# Mutating a minibinder against a cAMP-binding domain

The target was the cAMP-binding domain of CRP or of a regulatory subunit of cAMP-dependent protein kinases.

Target sequence: MIDPDAFIQRLNRTKTLSQKLSTALMSGLKINKYEANETFVSPGNFATAIYFIQTGLVRGAIEGPKEKNTTWFKQEGDLIVPQGIFNQQPSEEYISVMLNTTLLAIPLIHIQKVLESNPELIELIIFLIAESKQESHYREKLLRMPTAKDRYKFLMKNEDYILKRIPQYFIASYINVSKETFSRLHKRRSY

Starting binder sequence: FSRRVRDELKEASPRNIRKSRRIIKDFRDAVAAAGGPSEEIRRKLRRDIRRLLIEMVEAVDRIV

In silico complex, binder last:
Amino acid sequence: MIDPDAFIQRLNRTKTLSQKLSTALMSGLKINKYEANETFVSPGNFATAIYFIQTGLVRGAIEGPKEKNTTWFKQEGDLIVPQGIFNQQPSEEYISVMLNTTLLAIPLIHIQKVLESNPELIELIIFLIAESKQESHYREKLLRMPTAKDRYKFLMKNEDYILKRIPQYFIASYINVSKETFSRLHKRRSY
Amino acid sequence: FSRRVRDELKEASPRNIRKSRRIIKDFRDAVAAAGGPSEEIRRKLRRDIRRLLIEMVEAVDRIV
């Protein structure tokens, strides 16, 4: 079940696209399927596409002293604009799928080709970069909260789907608490 | 986004669109002068677009 129109609609929420530009971008669309727990971007590698999550669940993570620490989650309908894709910087993070996942991809090389005839694409790219930067600020704010309870409450208020869909181990990593601490906080959340 | 950030992003858009148009115009002029595209002319176009994207990331990082 592939829905390129959903991808276009999501891009339009970032910045309105003409029909001409939408058609040009979608002409290079690729479909990438991954099995649960596959990693498709690793630290030191250059990301090659922007993505839309058709089905599945995706997370970003960085290497920690003992384990990988989750930095973000995204679900169906979300965009993935990988770190460094537009400025030729290698990724500092892993990007992995948590479920069997289907991504719609627009390769960077195709974006650059569309730019060759469509300078107005610049506007979308500016807003995609800005949106991605804003998303990283969100997690920094969460981690600055002084107690595990405050971080859990912030998560519950702002990203409820994570509590419903993500295994507790990964959520604990995301808010930087032990599995045991998370389990205790989660057990009492209905209050 | 804050109002300030939104205003700054909106101002960056036309500046970078003008840069992109200039790159494309220079490419088209070079193709016309040479009587067709060459790999050298296409490499310059790709290089110029790549450089513009790098500059845009740096600019957005200062805004956001």
């Amino acid at each position: 079940m592939i829905d390129p129109d959903a991808f276009i609609q999501r891009l339009n929420r970032t910045k309105t696209l003409s029909q001409k530009l939408s058609t040009a971008l979608m002409s290079g669309l690729k479909i990438n399927k991954y099995e649960a727990n596959e990693t498709f971007v690793s630290p030191g590698n250059f990301a090659t596409a922007i993505y839309f999550i058709q089905t599945g669940l995706v997370r970003g993570a960085i290497e920690g002293p003992k384990e990988k620490n989750t930095t973000w989650f995204k679900q169906e309908g979300d965009l993935i604009v990988p770190q460094g894709i537009f400025n030729q910087q290698p990724s500092e993070e892993y990007i992995s799928v948590m479920l069997n996942t289907t991504l719609l991809a627009i390769p960077l090389i195709h974006i650059q080709k569309v730019l060759e005839s469509n300078p107005e694409l610049i506007e979308l790219i500016i807003f995609l970069i800005a949106e991605s930067k804003q998303e990283s600020h969100y997690r920094e704010k969460l981690l600055r909260m002084p107690t595990a309870k405050d971080r859990y409450k912030f998560l519950m208020k702002n990203e409820d789907y994570i509590l419903k869909r993500i295994p507790q181990y990964f959520i604990a990593s995301y808010i930087n608490v032990s599995k045991e601490t998370f389990s205790r906080l989660h057990k009492r959340r209905s209050y | 986004f804050s109002r300030r950030v939104r205003d700054e992003l909106k101002e960056a858009s036309p500046r970078n669109i003008r840069k992109s148009r200039r790159i494309i115009k220079d490419f088209r002029d070079a193709v016309a002068a040479a009587g067709g595209p060459s790999e050298e002319i296409r490499r310059k176009l790709r290089r110029d677009i790549r450089r513009l994207l790098i500059e845009m990331v740096e600019a957005v990082d200062r805004i956001v």

All structures and binding effects here were model predictions, and experiments might show something different.

## Trial 1: I54A

Under I54A, predicted binding was essentially unaffected, and the starting design remained the parent. In binder helix 2, I54 had rested against N87 in a target loop, and alanine kept that contact. The extra bulk of isoleucine apparently added little beside this polar residue.

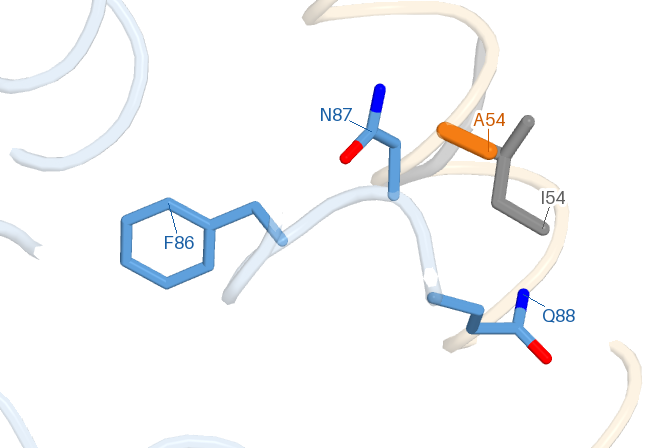
I54A near target F86, N87 and Q88, with the old side chain in gray, the new one in orange and target residues in blue. Throughout, dashed lines are the polar contacts of just the one model drawn; the description keeps to bonds found in a majority of the models.

## Trial 2: I17F+R50Y

The I17F+R50Y variant lost predicted affinity and was dropped. In binder helix 1, I17 had lain against target E120 and I122, whereas phenylalanine met I126 and F127 in a shifted pose. In helix 2, tyrosine only grazed target Q88, which R50 had contacted. The ring at 17 may have fitted the original site poorly, but the two effects could not be separated.

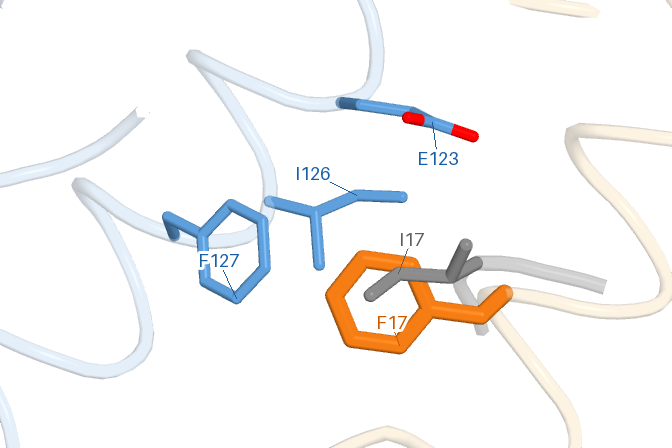
I17F with target E123, I126 and F127, the old binder overlaid on the new pose.

## Trial 3: A12M+I17A

With A12M+I17A, the binder was predicted to bind less readily, so the parent stayed. Both positions lay in helix 1. Methionine turned a marginal contact with target I126 into a fuller one, while A17 touched target E123 in place of E120 and I122. The packing lost at 17 may have outweighed any gain at 12, though neither mutation was tried alone.

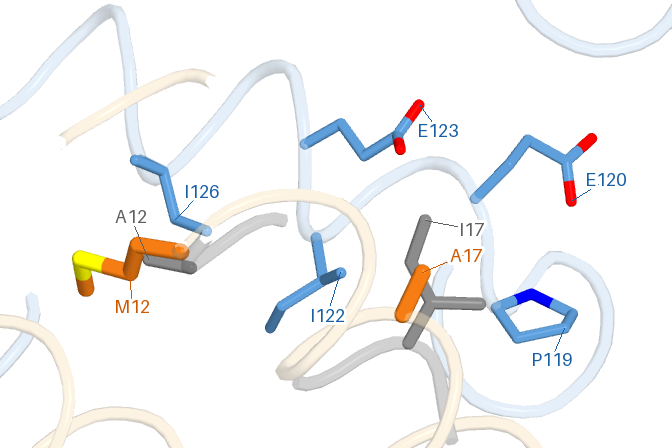
A12M and I17A with target P119, E120, I122, E123 and I126.

## Trial 4: I17W

The I17W variant was compared with the parent, judged worse in predicted binding and set aside. The binder took a different pose, with tryptophan against target K15, E123 and F127 instead of E120 and I122. As with phenylalanine, a large ring seemed hard to accommodate where isoleucine had been.

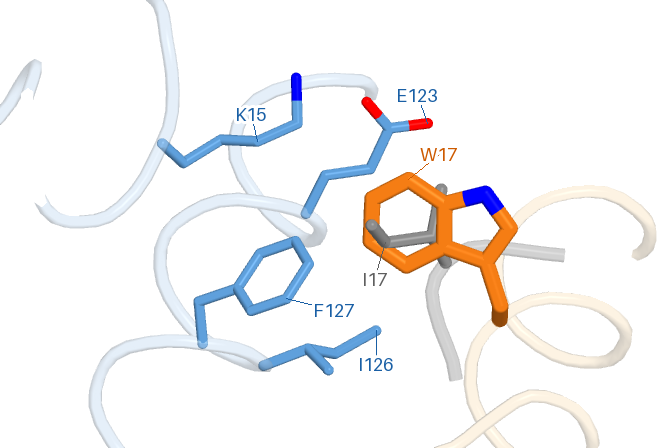
I17W with target K15, E123, I126 and F127, the old binder superimposed on the new pose.

## Trial 5: K10D

Judged against the parent, K10D conferred a large improvement in predicted binding and became the new parent. K10, in binder helix 1, had made no lasting contact with the target. Aspartate formed a salt bridge with target K15, and binder S13 and S20 gained hydrogen bonds to target E123 and the P119 backbone, respectively. Placing an opposite charge near K15 probably helped, even though D10 also lay close to the like-charged E123.

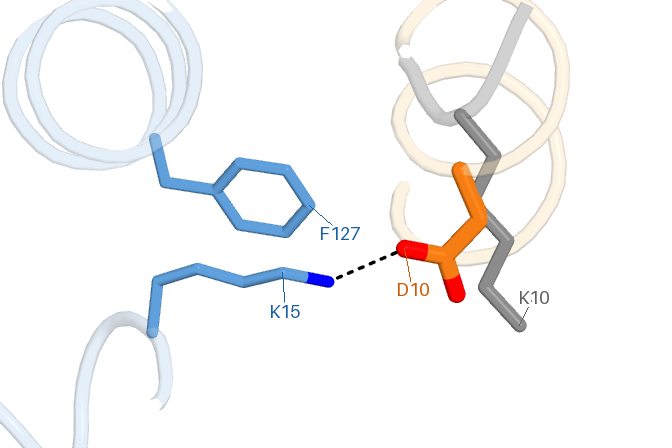
K10D with target K15 and F127.

## Trial 6: F1W+M56V

Under F1W+M56V, predicted binding was better, and both mutations were carried forward. At the binder's N-terminal loop, F1 had contacted target F127, A130 and E131, with a backbone hydrogen bond to Q134. Tryptophan lay across F127, A130 and Q134. In helix 2, valine preserved methionine's contacts with target I122 and I126, and nearby binder L53 picked up target L115. A broader ring and a compact hydrophobic residue plausibly suited these largely nonpolar patches, but neither could be credited individually.

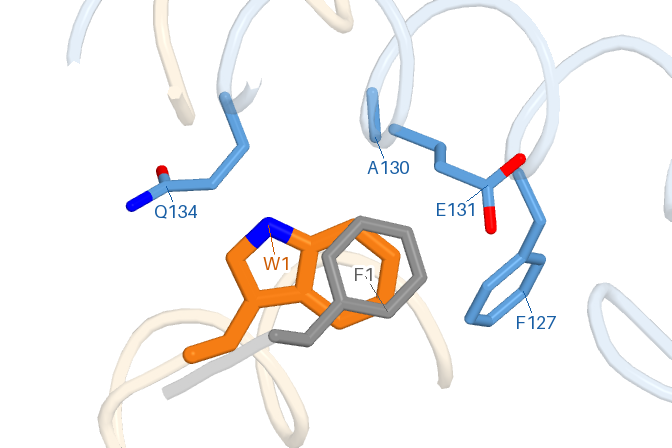
F1W with target F127, A130, E131 and Q134.

## Trial 7: I54A

The I54A variant of the new parent kept about the same predicted affinity and was not adopted. Alanine again retained the contact with target N87, supporting the idea that this helix 2 position did not need a large side chain.

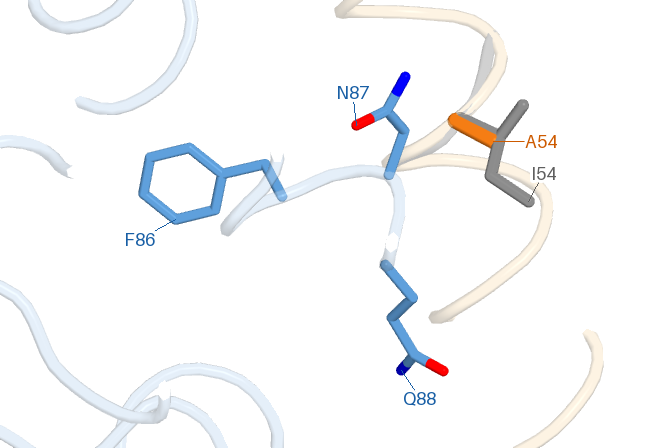
I54A beside target F86, N87 and Q88.

## Trial 8: I17V+L52R

With I17V+L52R, the binder was predicted to bind far less readily, and the pair was discarded. I17 in helix 1 and L52 in helix 2 had both touched target I122, but neither replacement held a stable contact with the target. The pose shifted, moving binder W1 to target E135 and Y138. A charged arginine beside the hydrophobic I122 was a plausible cause, although I17V could also have contributed.

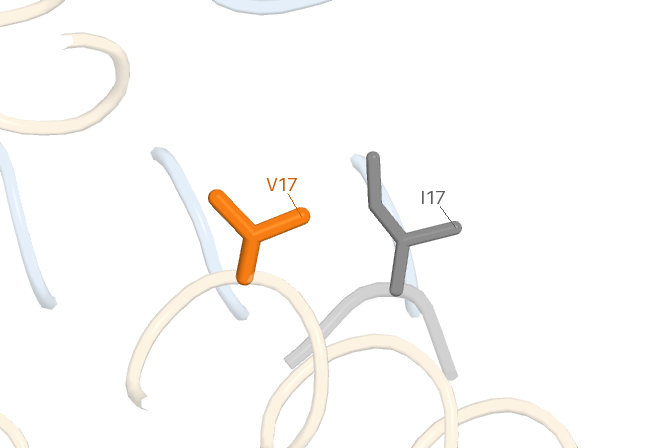
I17V, with the old binder overlaid on the new pose and no target residue near enough to draw.

## Trial 9: I49W+R50Y

The I49W+R50Y variant was judged far worse than the parent in predicted binding and was dropped. In binder helix 2, I49 had sat against target Q112 and L115, while R50 had only brushed Q88 and Q112. The variant could not be placed reliably on the target, so its contacts offered no explanation. Two adjacent aromatic rings may have crowded this end of the site.

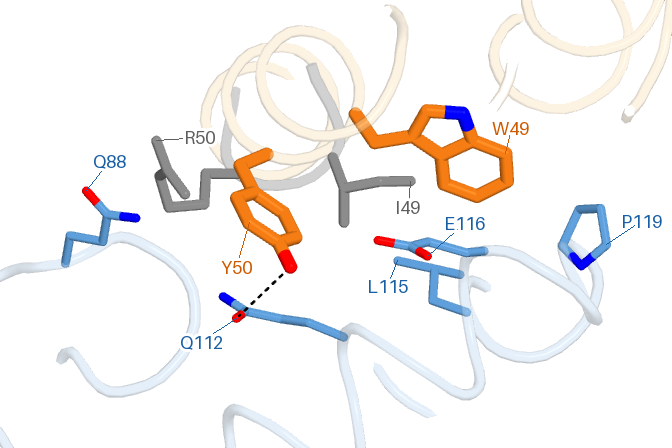
I49W and R50Y with target Q88, Q112, L115, E116 and P119.

## Trial 10: W1S+V60F

Relative to the parent, W1S+V60F greatly diminished predicted binding and was not kept. At the N-terminus, serine gave up tryptophan's contacts with target F127, A130 and Q134 and only skimmed R144. In helix 2, V60 had nestled among target I126, I129 and A130, whereas phenylalanine exchanged I126 for K133. The pose shifted, and binder L9 lost F127 and A130. Removing one ring, adding the other, or both could have unsettled this hydrophobic cluster.

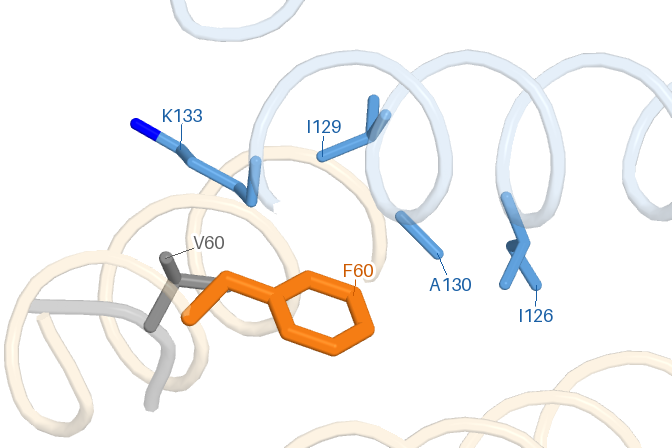
V60F with target I126, I129, A130 and K133, the old binder overlaid on the new pose.

## Trial 11: V60S

Under V60S, predicted binding was worse, so valine stayed. Serine lost target I126, I129 and A130 and touched only K133. In the shifted pose, binder W1 and L9 both left target F127. This single mutation suggested that a small polar side chain could not replace valine's fit against the nonpolar face of the target helix.

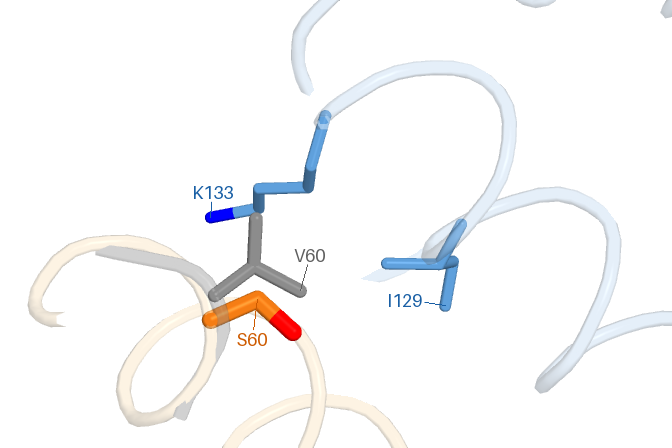
V60S with target I129 and K133, the old binder superimposed on the new pose.

## Trial 12: I17T

The I17T variant roughly kept its predicted affinity, and the parent was retained. Isoleucine's contacts with target E120 and I122 gave way to light touches on P119, E120, I122 and E123. Threonine is branched like isoleucine, and its polarity may have been acceptable beside the target's glutamates. Close hydrophobic packing at 17 thus appeared dispensable, which suggested that L52R had mattered more than I17V in trial 8 and cast doubt on lost packing as the explanation for trial 3.

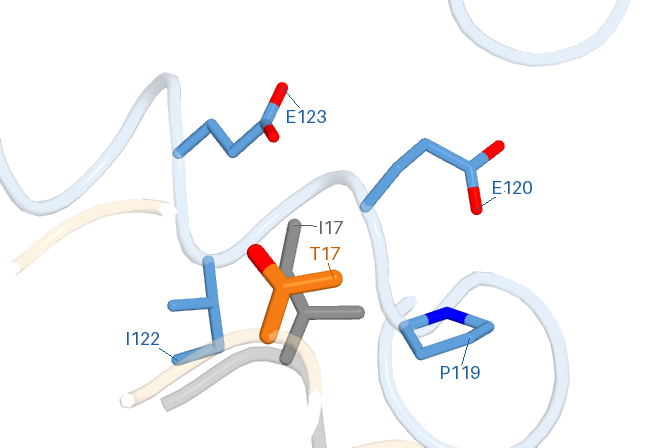
I17T with target P119, E120, I122 and E123.

## Trial 13: R21Y

With R21Y, the binder was predicted to bind less readily, and the mutation was left behind. In binder helix 1, both arginine and tyrosine leaned on target P119, and the variant even gained hydrogen bonds elsewhere. The contacts did not explain the loss. Arginine's positive charge may have suited a stretch of target containing E116 and E120.

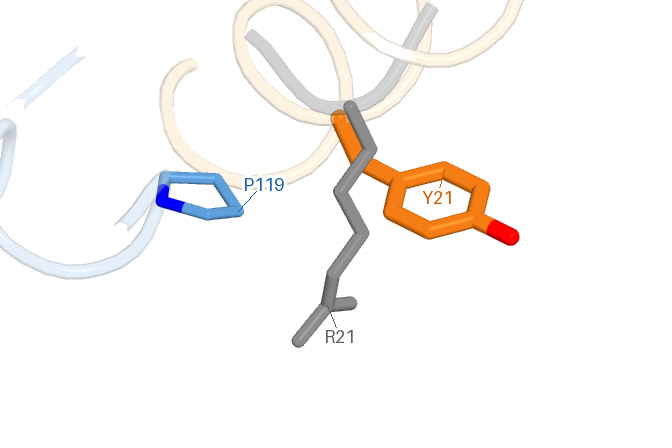
R21Y with target P119.

## Trial 14: W1M+V60Y

The W1M+V60Y variant was weighed against the parent, judged far worse in predicted binding and discarded. Methionine found no consistent partner to replace tryptophan's contacts with target F127, A130 and Q134. Tyrosine kept target A130 and reached K133, but lost I126 and I129 as the pose shifted. As in trial 10, losing W1 coincided with adding a ring at 60, so their contributions remained entangled.

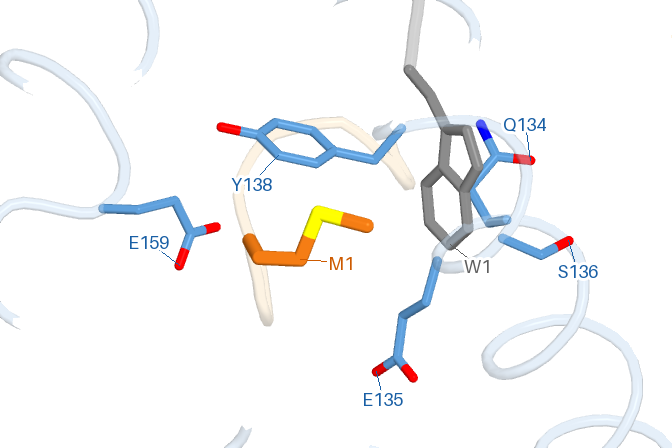
W1M with target Q134, E135, S136, Y138 and E159, the old binder overlaid on the new pose.

## Trial 15: L53V

Judged against the parent, L53V sharply reduced predicted binding and was not carried forward. From binder helix 2, leucine had reached target F86, L115 and I125. Valine kept F86 and touched N87 but lost the other two, and the pose shifted. Both side chains are hydrophobic, so leucine's length and shape probably mattered for spanning this cluster.

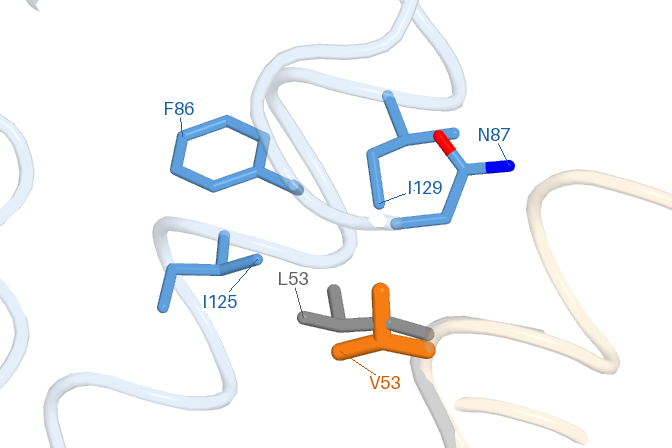
L53V with target F86, N87, I125 and I129, the old binder superimposed on the new pose.

## Trial 16: L9F

Under L9F, predicted binding was far worse, and the parent stood. In binder helix 1, leucine had fitted against target F127 and A130. Phenylalanine kept A130 but traded F127 for Q134, and binder S13 lost its packing with target E123 as the pose moved. The rigid ring was probably too bulky for leucine's place.

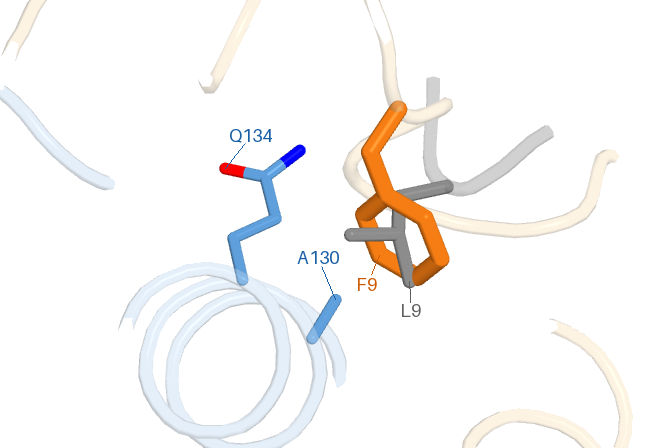
L9F with target A130 and Q134, the old binder overlaid on the new pose.

## Trial 17: S20M

The S20M variant gained predicted affinity and became the parent. In binder helix 1, serine had touched only target P119, whereas methionine reached L115, P119 and I122. Binder I49 lost target L115, and binder N16 and V56 lost target I122. The long, flexible side chain appeared to take over these contacts and cover a nonpolar patch that serine had been too small to fill.

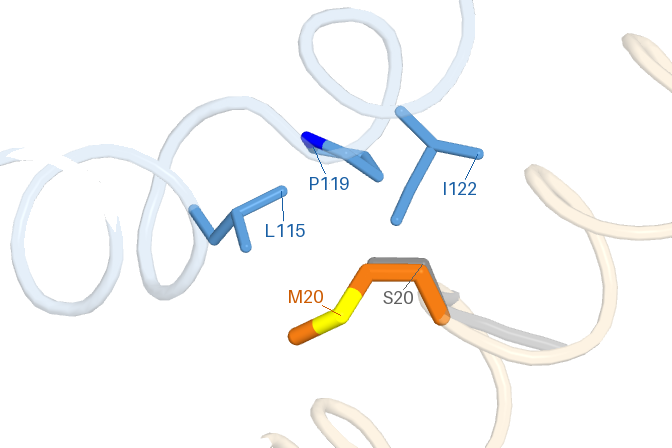
S20M with target L115, P119 and I122.

## Trial 18: V56A

With V56A, the binder was predicted to bind less readily, so valine was kept. In helix 2, valine had pressed against target I126, which alanine scarcely reached. Binder M20 also lost target I122, and binder S13 lost its hydrogen bond to target E123. Methionine and valine had both made the I126 contact, so alanine was probably too short.

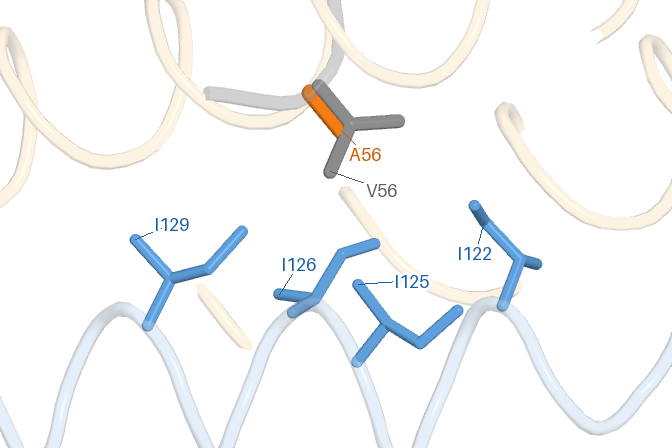
V56A with target I122, I125, I126 and I129.

## What the predictions favored

The best design came from trial 17 and carried F1W+K10D+S20M+M56V. Its predicted binding was far better than that of the starting design, and its interface was modelled with confidence.

Final binder sequence: WSRRVRDELDEASPRNIRKMRRIIKDFRDAVAAAGGPSEEIRRKLRRDIRRLLIEVVEAVDRIV

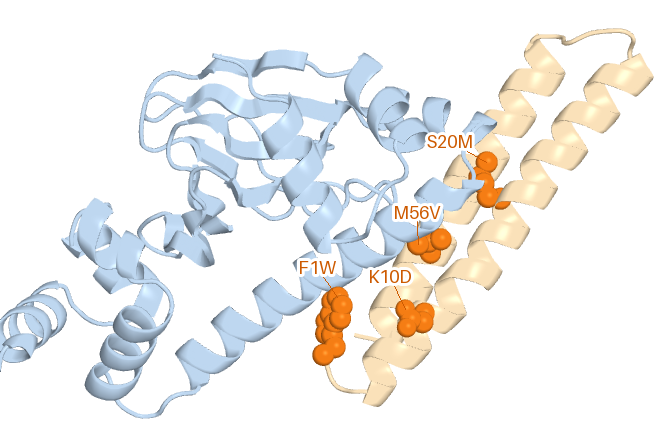
The whole final complex, with the target in pale blue, the binder in pale orange and side chains that differ from the start as orange spheres.

The predictions favored two binder helices presenting well-fitted hydrophobic side chains to the target's helical surface from L115 to Q134 and to its loop at F86. The clearest preferences were for leucine at binder position 9 against target F127 and A130, leucine at 53 against F86, L115 and I125, and valine at 60 against I126, I129 and A130. Methionine was favored at 20 to cover target L115, P119 and I122, and position 56 needed more than alanine to reach I126. An aromatic residue at 1 and leucine at 52 also appeared useful, though they were changed only in pairs.

Among the polar positions, aspartate at 10 gave the one large predicted gain, although its salt bridge to target K15 was not among the final design's contacts. Arginine was preferred over tyrosine at 21. The final model also held a hydrogen bond from binder S13 to target E123 and a salt bridge from binder D61 to target K133, neither probed by mutating that residue. Position 54 tolerated alanine, and 17 tolerated threonine.

The predictions argued against large rings at 9 or 17, a shorter side chain at 53 or 56, and serine at 60. With less certainty, because the evidence came from paired mutations, they also disfavored aromatics at 49, 50 or 60, arginine at 52, and removal of the ring at 1.